A glutamate on a strand of the Brevibacterium DUF971 domain-containing protein marks the site examined here. In the starting model, an antibody Fv gathers its CDR-H2 loop around this acidic residue, while CDR-H3 and the light chain cover the neighboring strands and loops. All structures and binding outcomes are computed, with a model's assessment of the interface standing in for measurement.

Target sequence: MELIQNSSELCTLRNGSTAAYHVTIAGDVRNDINVPELIPGQHVQFELAPPFQRKTGGLHVTTGGLHVTWENHLGEKQVLDFTLQ

Starting Fv: VH: QVQLQQSGPRLVRPSQTLSLTCAISGDSVSSILVTWSWIRQSPSRGLEWLGRTFKLSRILNDYAVSVKSRITVNPDTSRNQFTLQLNSVTPEDTALYYCARAKKKPPVLFTSAFDYWGQGTLVTVSS VL: QSALTQPASVSGSPGQSITISCTGTSSDIGDSDLVNWYQQHPDKAPKVLLYEVSKRPSGVSSRFSGSKSGNTASLTISGLQAEDQADYHCSSETRDPYIVFGGGTKLTVL

Predicted structure:
Amino acid sequence: MELIQNSSELCTLRNGSTAAYHVTIAGDVRNDINVPELIPGQHVQFELAPPFQRKTGGLHVTTGGLHVTWENHLGEKQVLDFTLQ
Amino acid sequence: QVQLQQSGPRLVRPSQTLSLTCAISGDSVSSILVTWSWIRQSPSRGLEWLGRTFKLSRILNDYAVSVKSRITVNPDTSRNQFTLQLNSVTPEDTALYYCARAKKKPPVLFTSAFDYWGQGTLVTVSS
Amino acid sequence: QSALTQPASVSGSPGQSITISCTGTSSDIGDSDLVNWYQQHPDKAPKVLLYEVSKRPSGVSSRFSGSKSGNTASLTISGLQAEDQADYHCSSETRDPYIVFGGGTKLTVL
Repeated sequence: MELIQNSSELCTLRNGSTAAYHVTIAGDVRNDINVPELIPGQHVQFELAPPFQRKTGGLHVTTGGLHVTWENHLGEKQVLDFTLQ
Repeated sequence: QVQLQQSGPRLVRPSQTLSLTCAISGDSVSSILVTWSWIRQSPSRGLEWLGRTFKLSRILNDYAVSVKSRITVNPDTSRNQFTLQLNSVTPEDTALYYCARAKKKPPVLFTSAFDYWGQGTLVTVSS
Repeated sequence: QSALTQPASVSGSPGQSITISCTGTSSDIGDSDLVNWYQQHPDKAPKVLLYEVSKRPSGVSSRFSGSKSGNTASLTISGLQAEDQADYHCSSETRDPYIVFGGGTKLTVL
């Protein structure tokens, strides 16, 4: 998994490895991202949260990072954290 | 049936702005199910993806690094079209320009399989 | 200058099989299942022939098949026909730019 921050508003997560399953992206995102499968080479583009964001029913303060989880092709849970610029 | 109809000038002087339009029928430029790209073709470089416009919660753009400083792609919802503007052109920007559509898989998965293309516009950059 | 390498031209006789190669880096081809193929007749826009290495869209003949081994993707056309005479382009999704194309291959049917 590799992250590209396209702008202050847009990020890309690319799977440069084996198939990834139950991919989740949380943290400084506008909305939590859940995709069932990300095949080798495939990418997801998603919006970043502003520095100050109101979450469902409350106030959310951004952390400058993303928390990415998935299951590899063997069903093993994987985690990566990224720092945004 | 989806159709993409291109228009725009075919001769542009060096240092000027190249502007092209792609009119869409059978789909919407603001659809969350697709992306709208500009692609050019030249004998020396082959096919070259330039950039796209698409919608998530709002209109967003994504541009190839090679042209990022000079390119703008704008959707126009009222006319159901999108435009290419490429600033400060040189003779190396001479090419056959296409607009094209690619599908998204919800919610945010993108594809590069371009299923509908415009007819192409040959743009010559010359004095 | 293309990020993906294709032969400039190939030729074959009617009824033969031919293969067009598309070679790149591990990040562009080897580790990517998002390899596409396009057919382009003269004065026409490209048309999707294959996507995700080997998948055919509805309406594309089963004479067209695709495969990938290592850093090389291949398009095979079996039972070659006169209307197969065209340019063929491969593409892949890469890190930057996201979409790269091969230089194209001109197929001549003899």

Numbering is sequential along each chain and follows no antibody scheme. Binder residues are labeled VH or VL, and unlabeled residues, such as that glutamate, Glu47, belong to the target.

## Candidate 1: VH 54 and 57

VH Phe54Tyr alters a ring resting on Leu10, and VH Ser57Thr alters a hydrogen-bonding partner of Glu47. The pair is predicted to weaken binding relative to the start. The model cannot place this Fv reliably, so no contacts explain the loss.

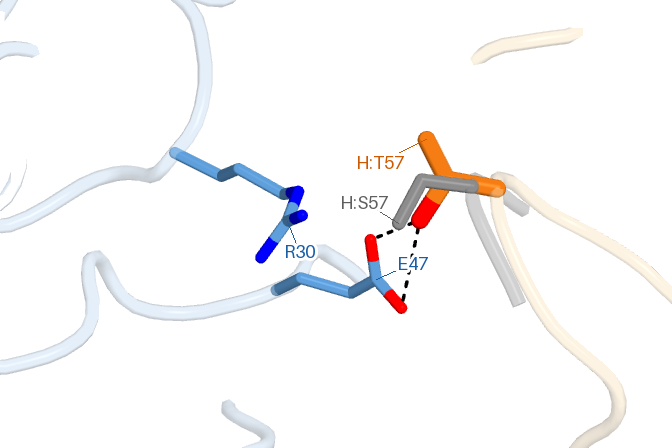
VH Ser57Thr beside Arg30 and Glu47, with the old side chain gray, the new one orange and target residues blue. Dashes in these pictures mark polar contacts in a single prediction; the discussion ignores those that don't recur across predictions.

## Candidate 2: VH 54 and VL 33

VH Phe54Tyr, at the Leu10 contact, now accompanies VL Asp33Gly, whose aspartate lies against Pro40 and bonds with it backbone to backbone. Predicted affinity decreases. The placement is again uncertain, although glycine could loosen the loop that presents this backbone bond.

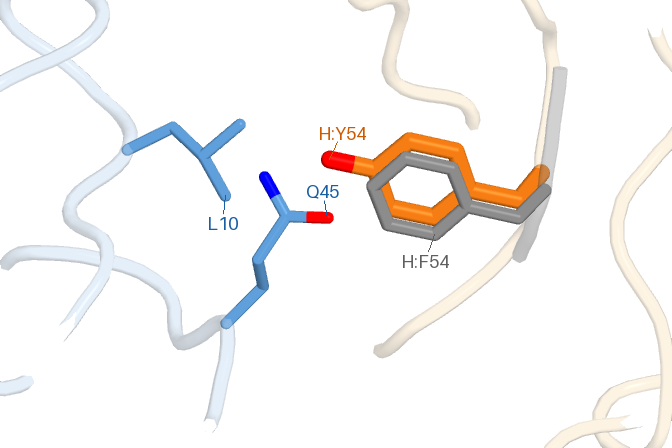
VH Phe54Tyr with Leu10 and Gln45.

## Candidate 3: VH 107, VH 108 and VL 98

VH Pro107Gln and VH Val108Ile change residues touching Val35 and Val44, respectively, while VL Tyr98Met removes a tyrosine hydrogen-bonded to Asn6 and Thr12. The calculation favors this candidate, which becomes the running best.

VH Ile108 reaches Ile33 as well as Val44, VH Gln107 only grazes the target, and VL Met98 has no lasting contact. VH Leu109 moves from Gln42 to Gln45 and pairs with its backbone, although VH Arg52 loses Gln45 and VH Phe54 loses Leu10. Removing proline may let CDR-H3 settle along the strand, but no swap is isolated.

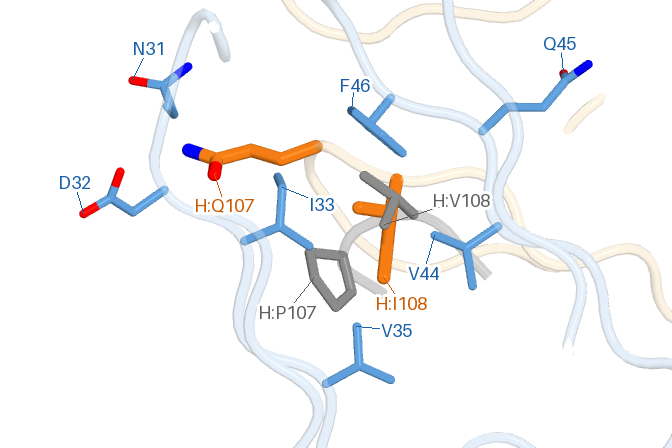
VH Val108Ile and VH Pro107Gln among target residues including Ile33, Val35, Val44 and Gln45.

## Candidate 4: VH 58 and VL 97

VH Arg58Met removes salt bridges to Glu9 and Glu47, and VL Pro97Ser replaces a proline lying on His43. By the model, this Fv is far less likely to bind. No dependable complex emerges, so lost charge and altered loop stiffness cannot be told apart as causes.

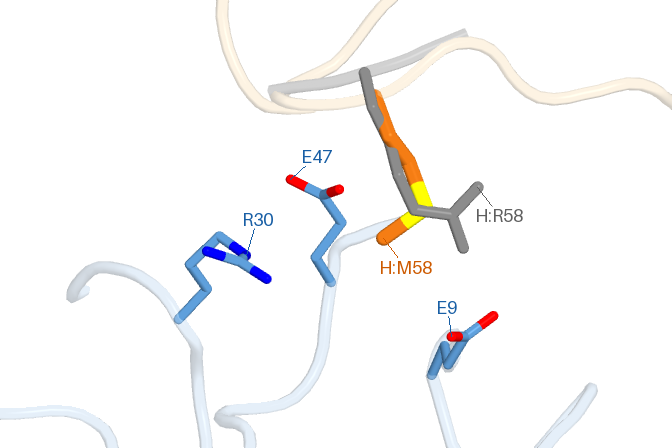
VH Arg58Met with Glu9, Arg30 and Glu47.

## Candidate 5: VH 60 and 108

VH Leu60Tyr enlarges a residue touching Glu47, and VH Ile108Val restores valine against Ile33 and Val44. Predicted affinity increases, and both swaps are carried forward.

VH Tyr60 spans Leu10 and Glu47 and hydrogen-bonds to the glutamate, while VH Val108 keeps the isoleucine's partners. A ring tipped with a hydroxyl plausibly suits this mixed hydrophobic and acidic patch. The gain comes even though VH Arg58 loses its bridge to Glu47 and VH Leu56 leaves Phe46.

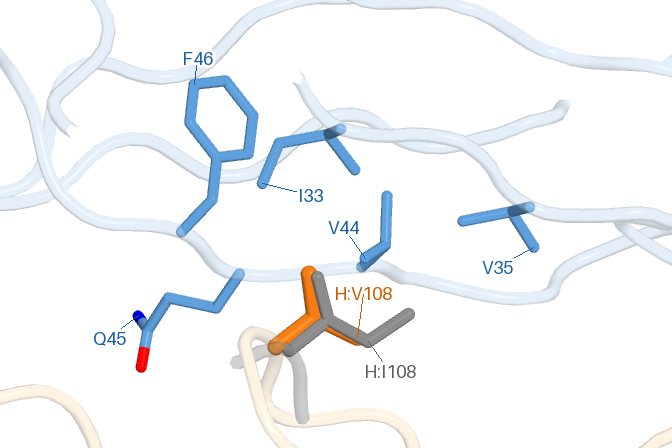
VH Ile108Val with Ile33, Val35, Val44, Gln45 and Phe46.

## Candidate 6: VH 58 and VL 97

VH Arg58Ser gives up the salt bridge to Glu9, and VL Pro97Gly removes the ring against His43. Predicted affinity is essentially unchanged, and the running best stays. VH Ser58 makes a backbone hydrogen bond to Glu47 and VH Leu56 regains Phe46, perhaps offsetting the lost bridge and the faint contact of VL Gly97 with His43.

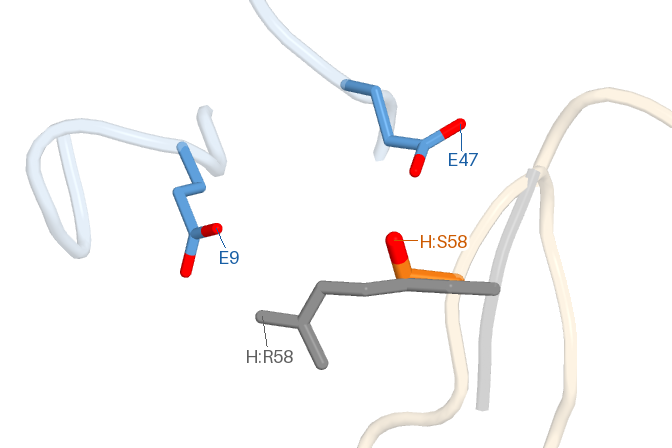
VH Arg58Ser with Glu9 and Glu47.

## Candidate 7: VH 58, VL 33 and VL 97

VH Arg58Ser, at the Glu9 bridge, joins VL Asp33Asn, at Ile39 and Pro40, and VL Pro97Ala, at His43. The calculation disfavors the combination. Both VL residues keep their contacts and VH Ser58 again bonds to Glu47, while VH Ser57 slips off Arg30. Since serine at VH 58 is tolerated in candidate 6, the VL swaps are the likelier cause.

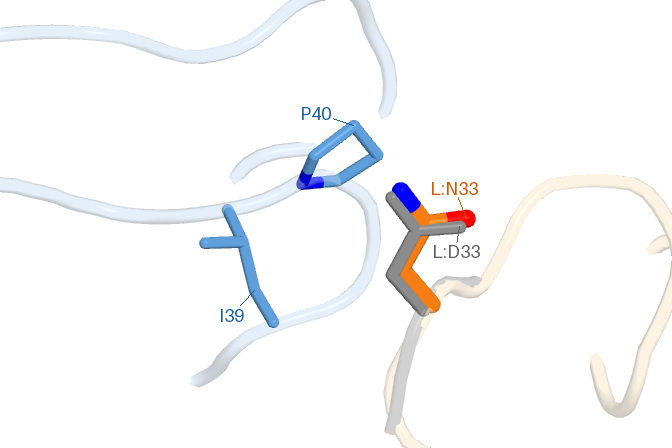
VL Asp33Asn with Ile39 and Pro40.

## Candidate 8: VH 57 and VL 33

VH Ser57Asp replaces a serine that touches Arg30 and bonds to Glu47, and VL Asp33Met replaces the aspartate on Ile39 and Pro40. Predicted affinity decreases sharply.

The Fv shifts, leaving VH Asp57 against Ile4 and near the like charge of Glu2. VL Met33 finds no stable partner, and VL Arg95 loses its salt bridge to Glu2. Repulsion between the new aspartate and Glu47 may drive the move.

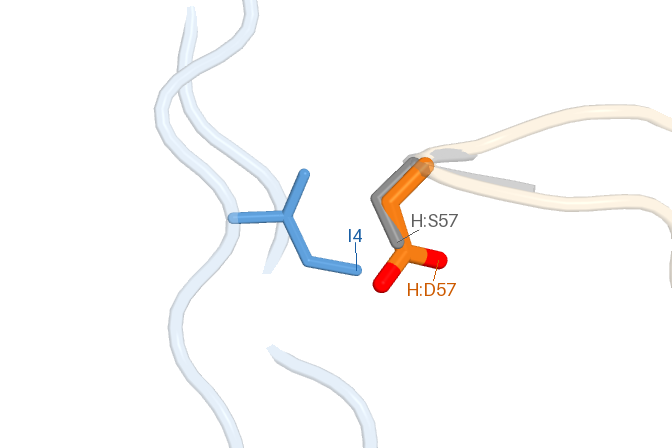
VH Ser57Asp near Ile4, with the old binder laid onto the new pose.

## Candidate 9: VH 58 and VL 33

VH Arg58Tyr replaces the partner of Glu9, and VL Asp33Asn neutralizes the residue on Ile39 and Pro40. The model rates this candidate less likely to bind. VH Tyr58 hydrogen-bonds to Arg30 and Glu47, while VL Asn33 retains Pro40 but not Ile39. The asparagine is shared with candidate 7, suggesting that the aspartate's charge matters, though no salt bridge shows why.

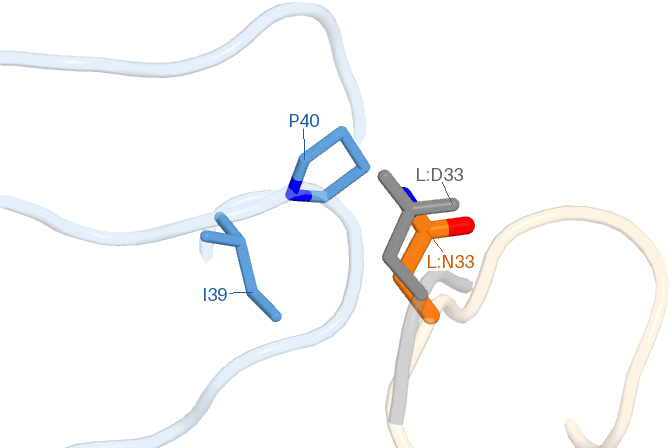
VL Asp33Asn beside Ile39 and Pro40.

## Candidate 10: VH 54, 57 and 110

The swaps are VH Phe54Ile, at a glancing contact with Gln45; VH Ser57Thr, at Arg30 and Glu47; and VH Phe110Trp, at Gln42. Together they are predicted to weaken binding. VH Thr57 adds a hydrogen bond to Arg30 and VH Ile54 remains marginal, but VH Trp110 only brushes Gln42. The larger ring may fit poorly, although threonine also appears in the disfavored candidate 1.

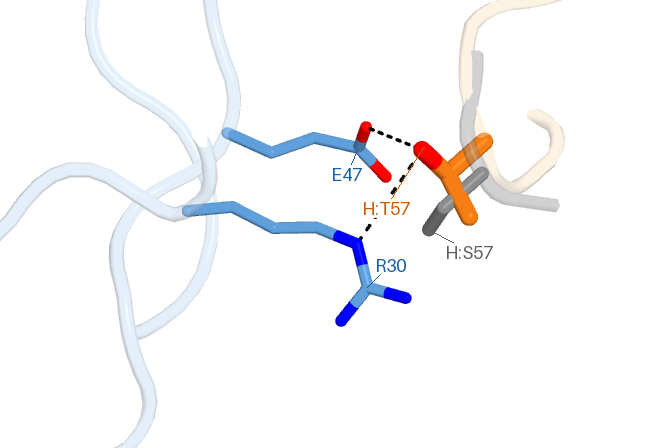
VH Ser57Thr with Arg30 and Glu47.

## Candidate 11: VH 56 and 111

VH Leu56Arg puts a charge where leucine rests on Glu47, and VH Thr111Trp enlarges a residue that scarcely reaches Gln42. The calculation strongly disfavors the pair. Either long side chain could crowd the interface, but without a trustworthy placement this is conjecture.

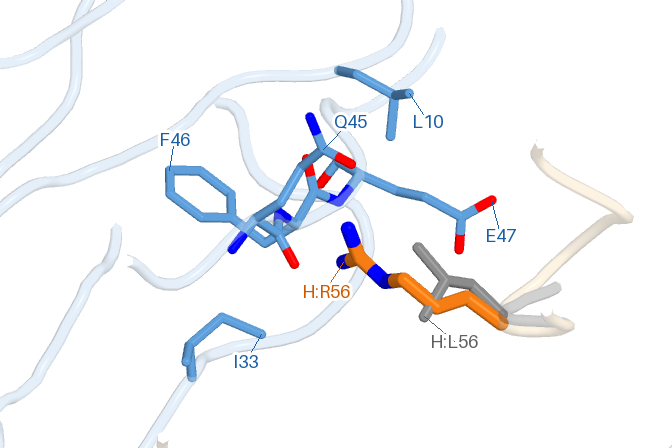
VH Leu56Arg near Leu10, Phe46 and Glu47, with the variant laid onto the earlier design's pose.

## Candidate 12: VH 56 and 109

VH Leu56Ile reshapes the Glu47 contact, and VH Leu109Arg replaces a leucine that lies on Gln45 and pairs with its backbone. Binding is predicted to weaken greatly. VH Ile56 touches Phe46 and Glu47, whereas VH Arg109 loses Gln45 and merely skims Gln42 and His43. VH Val108 also leaves Ile33, so a disturbed CDR-H3 is a plausible cause.

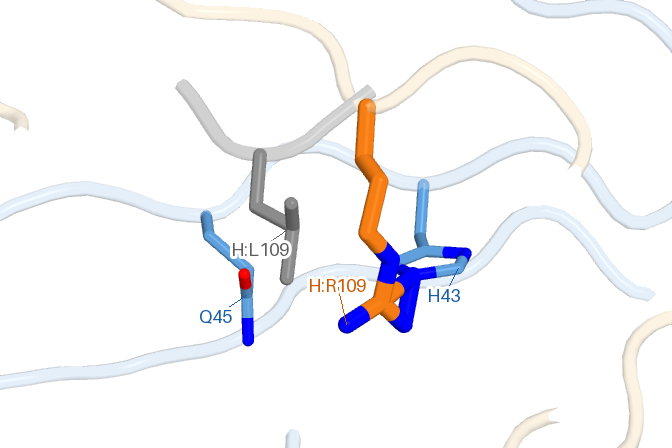
VH Leu109Arg with His43 and Gln45, the old binder laid onto the new pose.

## Candidate 13: VH 107, VL 32 and VL 94

VH Gln107Lys and VL Ser32Trp alter light contacts around Asp32 and Pro40, respectively, and VL Thr94His alters a residue with a backbone hydrogen bond to His43. Predicted affinity decreases. VH Lys107 settles on Asn31, but neither new VL ring holds a contact, so the lost His43 bond may account for the decline.

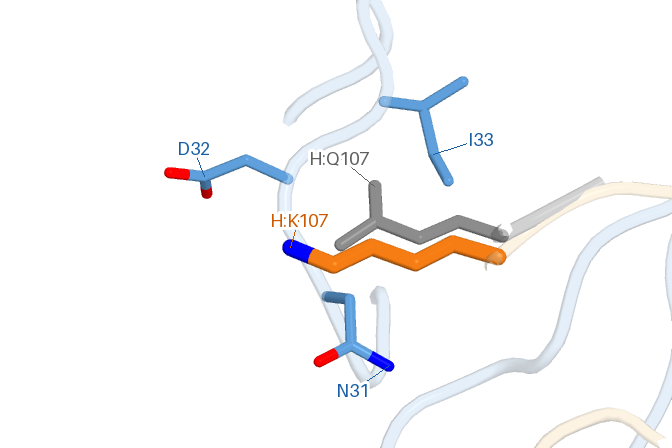
VH Gln107Lys with Asn31, Asp32 and Ile33.

## Candidate 14: VH 60 and VL 52

VH Tyr60Phe removes the hydroxyl bonded to Glu47, and VL Glu52Tyr changes a neighbor of Ile39. The calculation shows no clear preference, and neither swap is kept. VH Phe60 still covers Leu10 and Glu47, and VL Tyr52 still meets Ile39. Unless the swaps offset each other, the ring at VH 60 matters more than its hydroxyl.

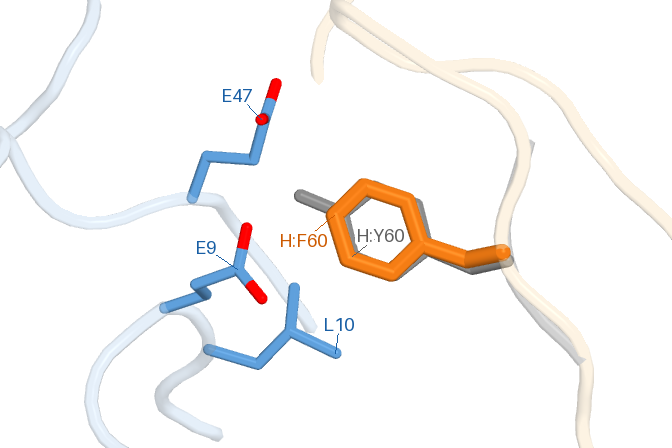
VH Tyr60Phe with Glu9, Leu10 and Glu47.

## Candidate 15: VH 106 and VL 98

VH Pro106Ser and the reversion VL Met98Tyr both change residues with no persistent target contact. The pair is predicted to strengthen binding and enters the running best.

Neither new residue engages the target steadily. Elsewhere, VH Arg52 and VH Asp62 gain hydrogen bonds to Gln45 and VH Leu56 regains Phe46, while VH Leu109 releases Gln45. The benefit is probably indirect, through loop shape, and cannot be assigned to either swap.

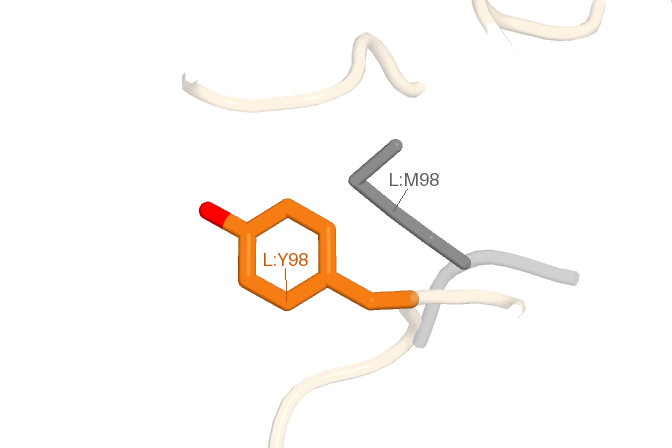
VL Met98Tyr, with no target residue close enough to be drawn.

## Candidate 16: VH 56 and VL 33

VH Leu56Trp enlarges the residue on Phe46 and Glu47, and VL Asp33Phe replaces the partner of Pro40. By the model, binding becomes much less likely. VH Trp56 additionally reaches Leu10 and Gln45, and VL Phe33 reaches Ile39, but VH Val108 loses its packing against Gln45 and VL Glu52 loses Ile39. The rings seem to gain contacts by displacing their neighbors.

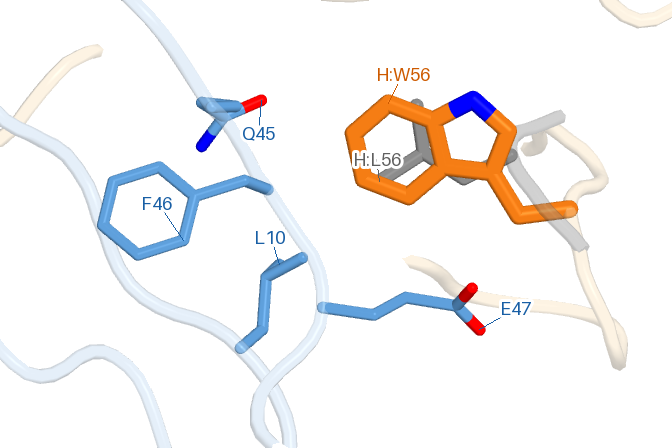
VH Leu56Trp with Leu10, Gln45, Phe46 and Glu47.

## Candidate 17: VH 58 and 109

VH Arg58Ser removes the Glu9 bridge, and VH Leu109Gln replaces a leucine on Gln42 and Val44. Predicted affinity holds about level, leaving the running best in place. VH Gln109 hydrogen-bonds to Gln42 and the backbone of Glu37, VH Ser58 to Glu47, and VH Ser57 to Arg30. These polar contacts may repay what is lost.

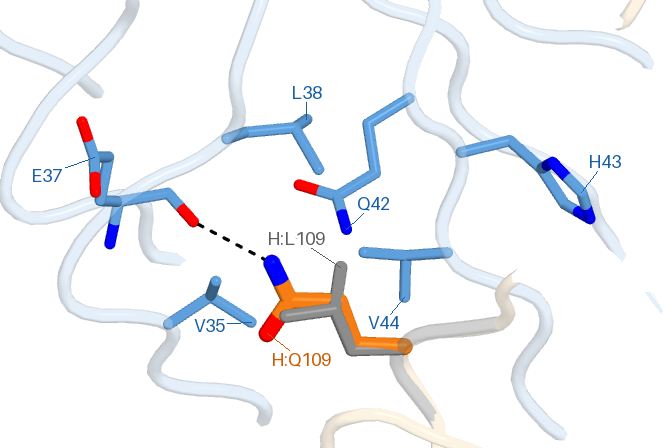
VH Leu109Gln among target residues including Glu37, Gln42 and Val44.

## Candidate 18: VL 31, 34 and 93

VL Asp31Phe changes a residue grazing Gly16, Pro40 and Gly41; VL Leu34Ile, one covering Ile39, Gly41 and Gln42; and VL Glu93Thr, one bonded to His43. The candidate is about as likely to bind, by the model, and is not retained. VL Phe31 lies across Arg14, Gly16 and Gly41, which may balance the losses: VL Ile34 leaves Gly41, VL Thr93 misses His43, and VL Ser27 no longer bonds to Arg14.

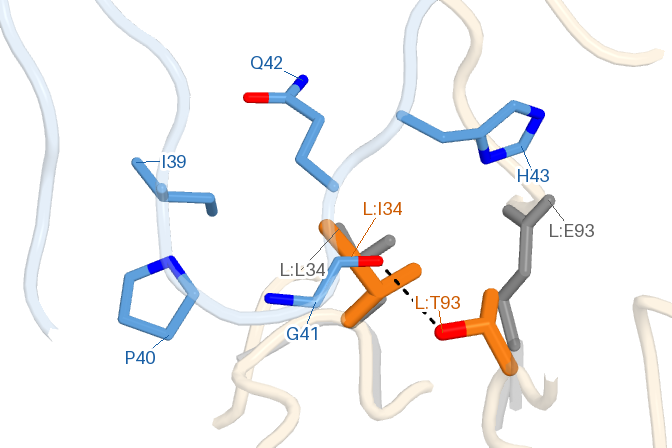
VL Leu34Ile and VL Glu93Thr with the stretch from Ile39 to His43.

## The resulting design

Candidate 15 is the overall best. It differs from the start by VH Leu60Tyr, VH Pro106Ser and VH Pro107Gln, and by the model it is far more likely to bind, with moderate confidence in the interface.

Final Fv: VH: QVQLQQSGPRLVRPSQTLSLTCAISGDSVSSILVTWSWIRQSPSRGLEWLGRTFKLSRIYNDYAVSVKSRITVNPDTSRNQFTLQLNSVTPEDTALYYCARAKKKSQVLFTSAFDYWGQGTLVTVSS VL: QSALTQPASVSGSPGQSITISCTGTSSDIGDSDLVNWYQQHPDKAPKVLLYEVSKRPSGVSSRFSGSKSGNTASLTISGLQAEDQADYHCSSETRDPYIVFGGGTKLTVL

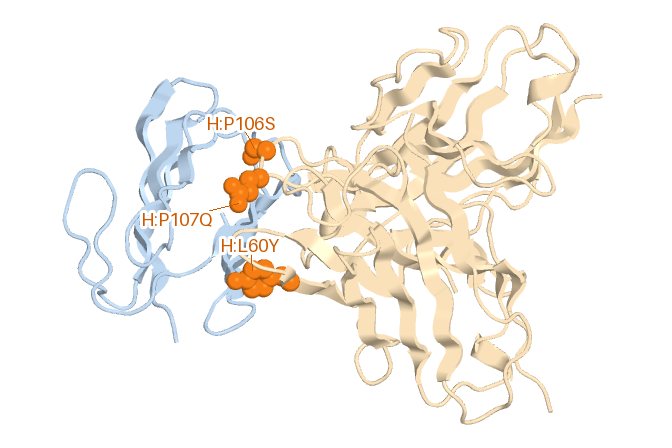
The final complex, with the target pale blue, the binder pale orange and the side chains that differ from the start as orange spheres.

The predictions favor a binder anchored on Glu47 and Gln45, though grouped swaps make each positional preference an inference. Around Glu47 they favor leucine at VH 56, a small serine at VH 57 and an aromatic ring at VH 60 that also reaches Leu10, while VH 58 accepts arginine or serine. Gln45 is held by polar VH Arg52 and VH Asp62 and by hydrophobic VH Val108 and VH Phe110. VH 109 accepts leucine or glutamine, and the preferred CDR-H3 lacks proline at VH 106 and 107. On the light chain, the favored design keeps VL Asp33 at Pro40 and VL Arg95 paired with Glu2.

The calculation disfavors every candidate that replaces VH Phe54, VH Leu56, VH Ser57 or VL Asp33. It argues especially against an acid at VH 57, arginine at VH 109, and added bulk at VH 56 or VL 33.